# Stepwise mutation of a minibinder against Halobacterial output domain-containing protein

The target is Halobacterial output domain-containing protein.

Target sequence: MDQFCSIPANPEITESLSPIEFDGETDSFQATYDNTRDSTSLAIVSVVATALDRAPRSLTPLQSVIETDALDKLATESATGFGTCDNISFEYEGFTITVTSEDVIEANPIEGA

Starting minibinder: SSYEEEMKAFIRRRAKAAAKRNGIPEKDYEEVIEELEEIMLKEDGNFDDVLIESEKVAKEFAKRQ

Folding the sequences together gives this model.
Amino acid sequence: MDQFCSIPANPEITESLSPIEFDGETDSFQATYDNTRDSTSLAIVSVVATALDRAPRSLTPLQSVIETDALDKLATESATGFGTCDNISFEYEGFTITVTSEDVIEANPIEGA
Amino acid sequence: SSYEEEMKAFIRRRAKAAAKRNGIPEKDYEEVIEELEEIMLKEDGNFDDVLIESEKVAKEFAKRQ
Repeated sequence: MDQFCSIPANPEITESLSPIEFDGETDSFQATYDNTRDSTSLAIVSVVATALDRAPRSLTPLQSVIETDALDKLATESATGFGTCDNISFEYEGFTITVTSEDVIEANPIEGA
Repeated sequence: SSYEEEMKAFIRRRAKAAAKRNGIPEKDYEEVIEELEEIMLKEDGNFDDVLIESEKVAKEFAKRQ
């Protein structure tokens, strides 16, 4: 295989999301975004939809899994460097989702899911 | 009815959040909410569609200013 493991973001959904890259060492899909241009909740839906090669509306709604307003607030506060939260982590659509203070979204497939 | 009430509240909250993110003054939040409500009525969308459409509406509204 001489292809890169990188999937272009869908520009119709997000403005700032990087190509989604698969890291075989961590077994995770990863992307960066700008939380002043795209909400964290929307960026997560985009990453997961891309990783699964599915339309976003075909996913379990993110709001049914986590309070998206609270998630967005926590992610914004973390990124501004106030140190109120290191990482945000939860399960969604068969992944463990992690949002870092550096505006990185990681989606790790849950073993046995 | 409980689902409908939850969806209406969610639409309102997400429209305001998207408007704030895009620098829209509070005096205009109600217009953004109404535009999003109209779209969601037409599309019969779920909560993920609200996340998507709220950002689109807010960004388009901000461009018209």

All structures and binding effects described here are predicted by computation, not measured.

## 1. Asn46 to Ser

The binder's loop residue Asn46 hydrogen-bonds to the backbone of target Arg57 and rests against target Pro61. With Ser here, the design ranks lower. Ser46 makes no lasting contact, probably because it is too short, and a new salt bridge from binder Glu53 to target Arg57 does not compensate. The starting sequence remains the working design.

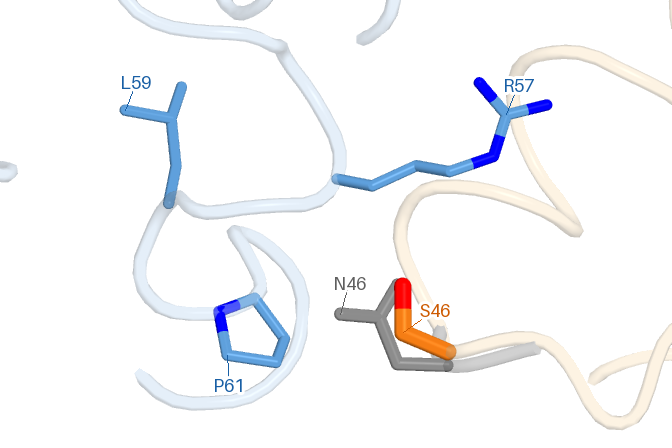
Binder Asn46 (gray) to Ser (orange), with target Arg57, Leu59 and Pro61 in blue. Here and below, any dashes link polar atoms that lie close in one sampled model; only those that persist from model to model count as bonds in the text.

## 2. Arg21 to Tyr

Arg21, in the binder's first helix, lies against target Thr36 and Ser39. Tyr is predicted to weaken binding and is not kept. The ring retains these neighbours, adds target Asp38 and hydrogen-bonds to the backbone of target Asn35. The contacts do not explain the loss, though a positive charge may suit this acidic region better.

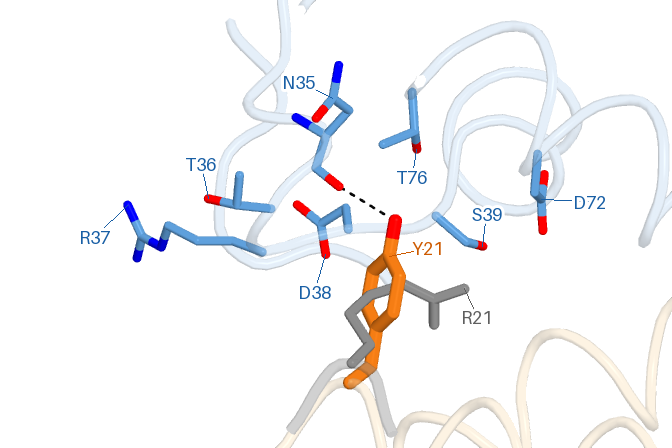
Binder Arg21 to Tyr, with target Asn35, Thr36, Asp38 and Ser39.

## 3. Ile52 to Leu

In the binder's third helix, Ile52 packs against target Leu42 and Pro56. The Leu variant ranks far lower, so Ile stays. No reliable bound arrangement emerges. Since the two side chains are equal in size and similarly hydrophobic, this site appears sensitive to shape.

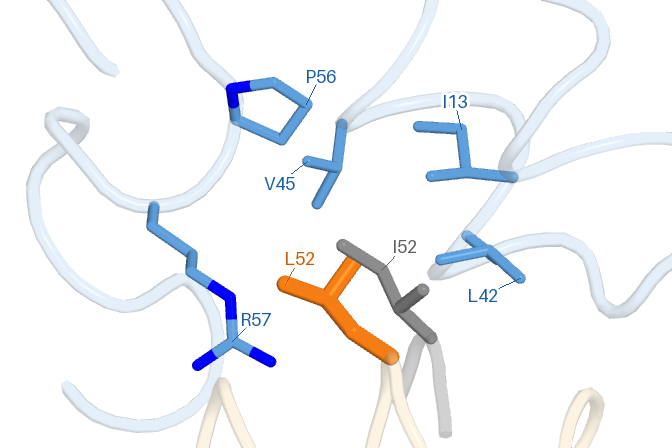
Binder Ile52 to Leu, with target Ile13, Leu42, Val45 and Pro56.

## 4. Arg14 to Thr

Binder Arg14 extends from the first helix to form salt bridges with target Asp69 and Asp72. Predicted affinity decreases with Thr, and the mutation is dropped. Thr14 has no stable partner on the target, and binder Lys59 loses its hydrogen bond to the backbone of target Arg37. A short, neutral side chain presumably lacks the reach and charge these aspartates favor.

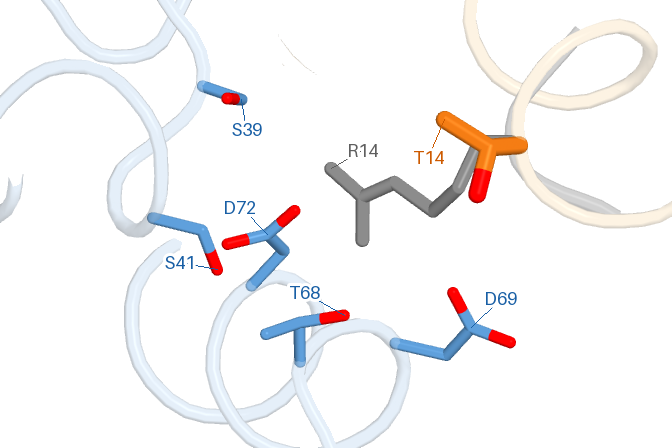
Binder Arg14 to Thr, with target Thr68, Asp69 and Asp72.

## 5. Leu51 to Met

Leu51, in the binder's third helix, touches target Ser41 and Leu62. Met is predicted to be strongly damaging and is discarded. It keeps target Ser41 but trades Leu62 for Leu42 and Thr68. Binder Asn46 also loses its bond to the target Arg57 backbone, and binder Ile52 loses contact with target Pro56, suggesting that the longer side chain disturbs the surrounding fit.

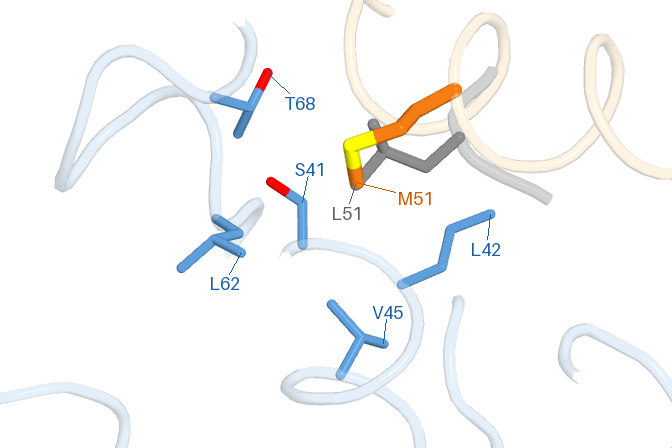
Binder Leu51 to Met, with target Ser41, Leu42, Leu62 and Thr68.

## 6. Arg14 to His

This step puts His in place of binder Arg14, the partner of target Asp69 and Asp72. The result ranks far below the working design, which stands. The binder cannot be placed with confidence. His is shorter and mostly uncharged, so it is probably a poor substitute in the salt bridges.

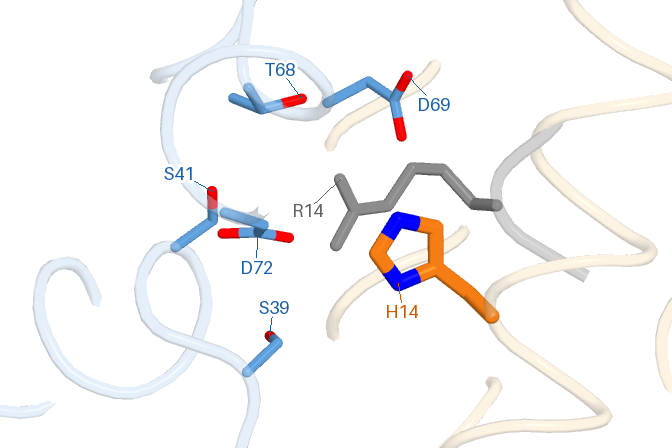
Binder Arg14 to His, with target Ser39, Asp69 and Asp72.

## 7. Arg14 to Tyr

Binder Arg14, paired with the same target aspartates, now becomes Tyr. Predicted affinity decreases sharply, and Arg is retained. The modelled complex is again too uncertain to read contacts from. His and Tyr both fare worse than Thr, so a rigid ring may add a steric cost to the loss of charge.

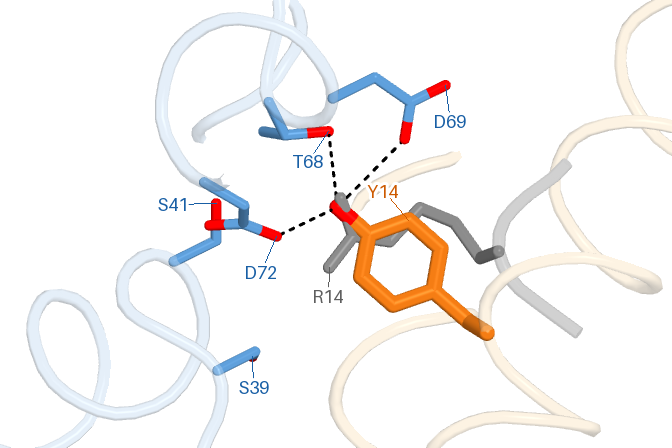
Binder Arg14 to Tyr, with target Ser41, Asp69 and Asp72.

## 8. Lys59 to Arg

Lys59, late in the binder's third helix, leans on target Glu15 and hydrogen-bonds to the backbone of target Arg37. Arg is predicted to strengthen binding and enters the working design. It preserves those contacts and adds salt bridges with target Glu15 and Asp38. The charge is unchanged, so the gain likely comes from the broad guanidinium group reaching several partners at once.

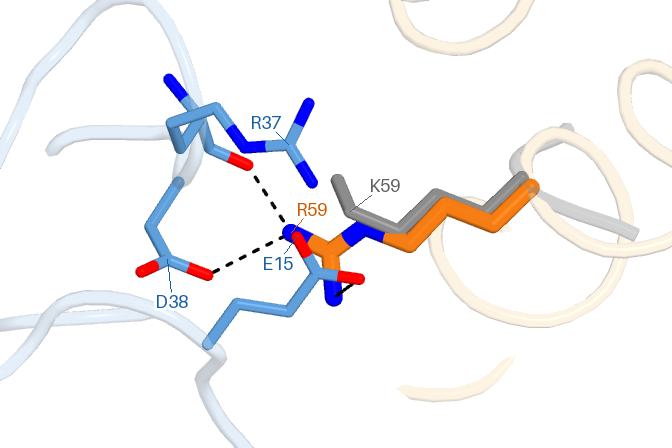
Binder Lys59 to Arg, with target Glu15, Arg37 and Asp38.

## 9. Asn46 to Phe

Phe replaces binder Asn46, which bonds to the backbone of target Arg57. This variant ranks much lower and is set aside. Phe46 finds no steady contact. Binder Arg14 loses a hydrogen bond to target Thr68, and binder Phe47 and Asp48 lose their packing against target Pro61 and Val45, respectively. As with Ser, binder Glu53 gains a salt bridge to target Arg57. The ring cannot replace the amide's hydrogen bond, and its bulk may shift the binder.

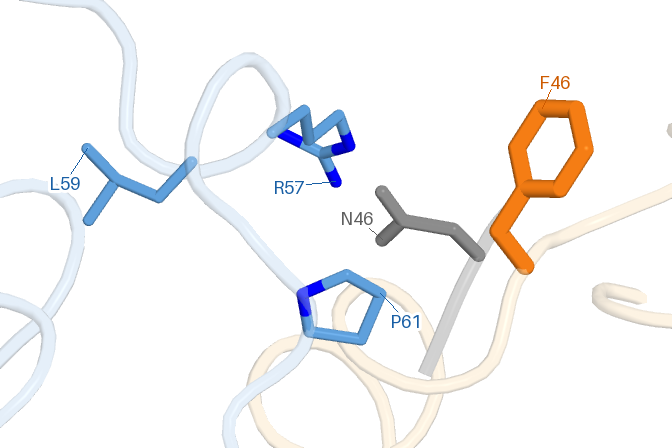
Binder Asn46 to Phe, with target Arg57, Leu59 and Pro61.

## 10. Asp48 to Trp

Near the start of the binder's third helix, Asp48 sits against target Val45 and Pro61 and hydrogen-bonds to the backbone of target Leu62. Trp is predicted to weaken binding greatly and is not adopted. The prediction gives no trustworthy binding geometry. The indole is probably too large for a position so close to the target's main chain.

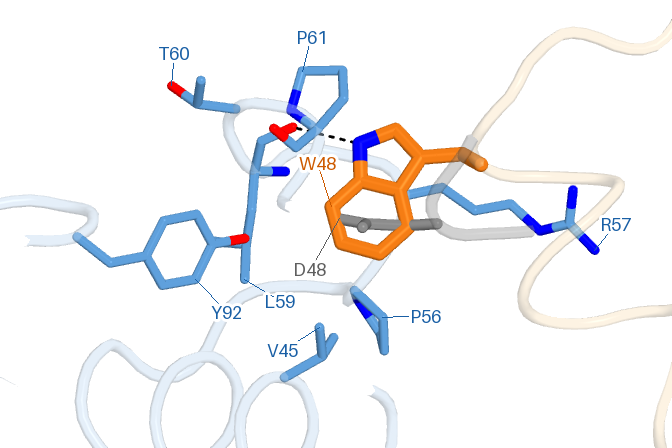
Binder Asp48 to Trp, with target Val45, Pro56, Thr60 and Pro61.

## 11. Ile52 to Thr

Binder Ile52, which contacts target Leu42 and Pro56, becomes Thr. The mutation is predicted to be severely damaging, so Ile remains. As with Leu, the binder's placement is uncertain. Thr shares the beta branch of Ile but is smaller and polar, which suggests that the site needs hydrophobic bulk as well as shape.

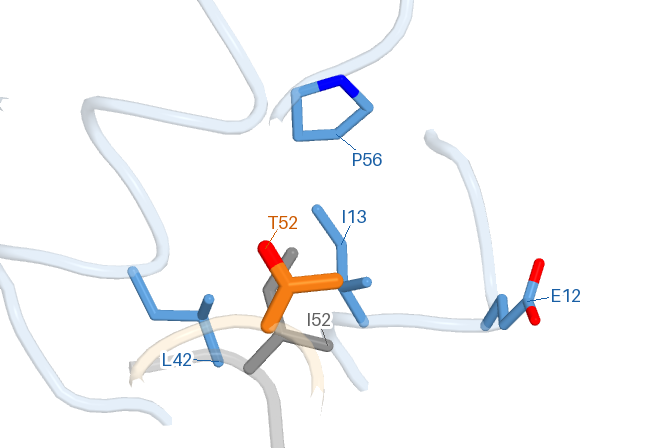
Binder Ile52 to Thr, with target Ile13, Leu42 and Pro56.

## 12. Arg14 to Asn

In the working design, binder Arg14 hydrogen-bonds to target Ser39 and Thr68 besides pairing with Asp69 and Asp72. Asn ranks lower and is dropped. It only grazes target Asp69, against which binder Arg13 now packs. Hydrogen-bonding ability without length or positive charge seems insufficient here.

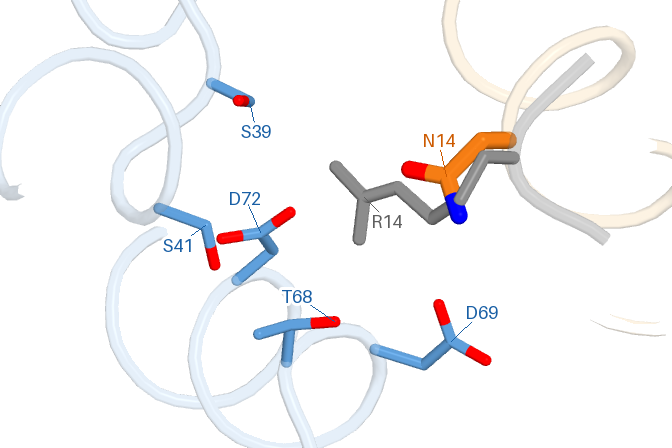
Binder Arg14 to Asn, with target Ser39, Thr68, Asp69 and Asp72.

## 13. Asn22 to Arg

Asn22, in the binder's first helix, has no persistent contact with the target. Predicted affinity increases with Arg, which joins Arg59 in the working design. Arg22 forms a salt bridge with target Glu15 and hydrogen-bonds to the backbone of target Arg37, although binder Asp49 stops packing against target Arg57. The long, charged side chain apparently spans a gap that Asn cannot.

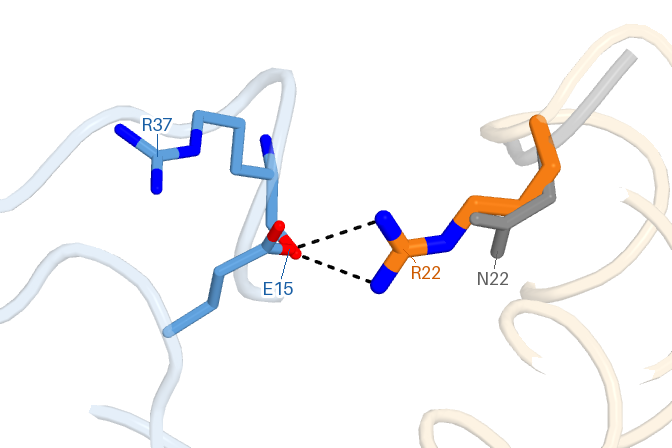
Binder Asn22 to Arg, with target Glu15 and Arg37.

## 14. Arg22 to Tyr

This step exchanges binder Arg22, bonded to target Glu15 and Arg37, for Tyr. The design ranks lower, so Arg22 is kept. Tyr only brushes those residues, while binder Leu51 gains contact with target Leu62. The benefit of Arg therefore seems to lie in its charge and hydrogen bonding, beyond size alone.

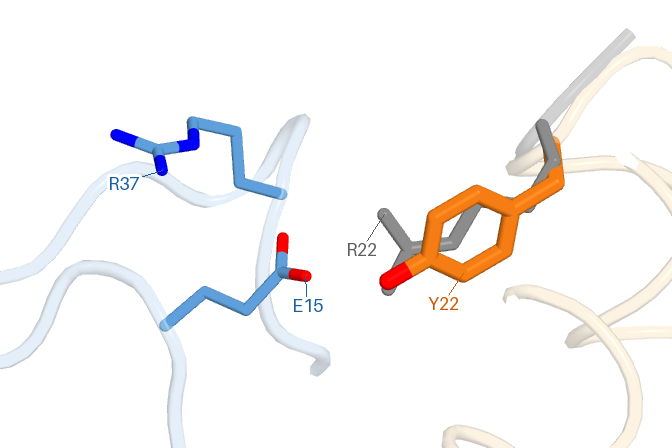
Binder Arg22 to Tyr, with target Glu15 and Arg37.

## 15. Gly45 to Tyr

The binder's loop residue Gly45 makes only glancing contact with target Arg57. Tyr is predicted to be tolerated, ranking about level with the working design, and is not carried forward. The ring does not settle on the target, though binder Asn46 gains packing against target Pro61. Tyr45 may simply face solvent.

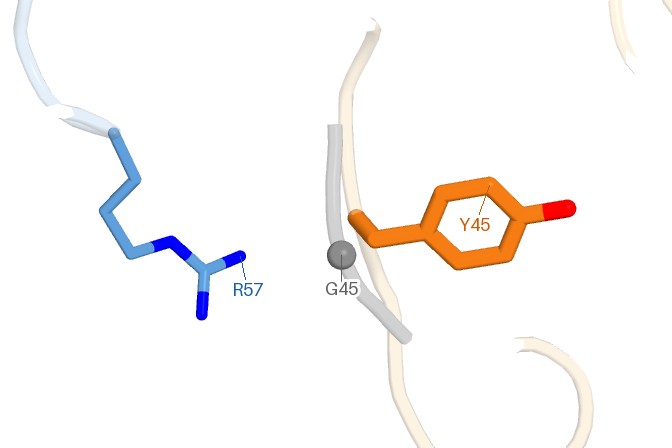
Binder Gly45 to Tyr, with target Arg57.

## 16. Asp48 to Asn

Asn replaces binder Asp48, which touches target Val45 and Pro61 and bonds to the target Leu62 backbone. The mutation is predicted to be advantageous and becomes part of the working design. Asn48 hydrogen-bonds to the backbones of target Pro56, Thr60 and Leu62, and still packs against Pro61, though not Val45. Binder Asp49 and Leu51 gain packing against target Arg57 and Leu62, respectively, while binder Phe47 leaves target Pro61. The likely reason for the gain is that an amide can donate hydrogen bonds to backbone carbonyls, whereas a carboxylate only accepts them.

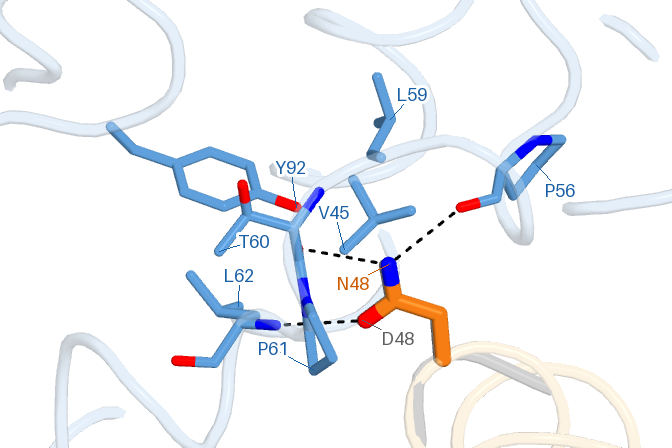
Binder Asp48 to Asn, with target Pro56, Thr60, Pro61 and Leu62.

## 17. Glu43 to Ala

Glu43, in the binder's second helix, scarcely reaches target Arg57. Ala leaves predicted affinity essentially unchanged, and Glu stays. Ala43 is just as marginal a contact, while binder Phe47 and Asn48 pick up packing against target Pro61 and Val45, respectively. The side chain at this position probably contributes little.

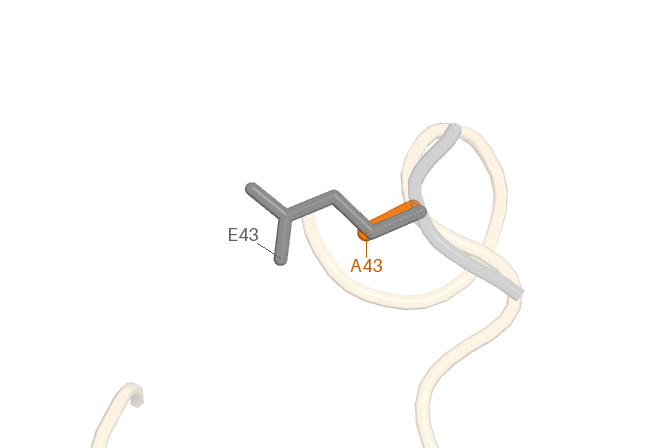
Binder Glu43 to Ala, with no target residue near enough to be drawn.

## The final design

The best design carries Lys59 to Arg, Asn22 to Arg and Asp48 to Asn. It ranks far higher than the start, and its interface is predicted with confidence.

Final sequence: SSYEEEMKAFIRRRAKAAAKRRGIPEKDYEEVIEELEEIMLKEDGNFNDVLIESEKVAREFAKRQ

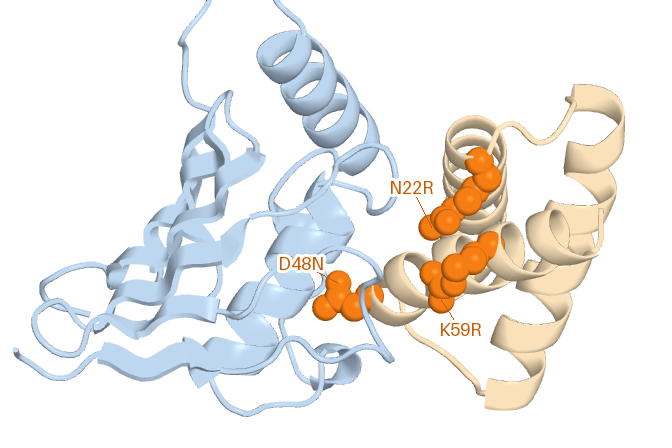
The final complex, with the target in pale blue, the binder in pale orange and side chains that differ from the start as orange spheres.

## What the predictions favor against this target

The predictions favor closely fitted aliphatic side chains on the binder's third helix: Leu51 against target Ser41 and Leu62, and Ile52 against target Ile13, Leu42 and Pro56. Beside them, they favor small amides that bond to the target's main chain, with binder Asn46 at target Arg57 and binder Asn48 at target Pro56, Thr60 and Leu62.

Opposite the target's acidic residues, Arg is the preferred side chain among those tried. Binder Arg14 pairs with target Asp69 and Asp72, and binder Arg22 and Arg59 pair with target Glu15. In the final model, Arg59 no longer shows its earlier bonds to target Arg37 and Asp38.

The predictions argue against removing the positive charge at binder positions 14, 21 or 22, shortening Asn46, placing bulky rings at 14, 46 or 48, and making even conservative swaps such as Met at 51 or Leu at 52. Binder positions 43 and 45 accept the mutations tried, but show no predicted gain.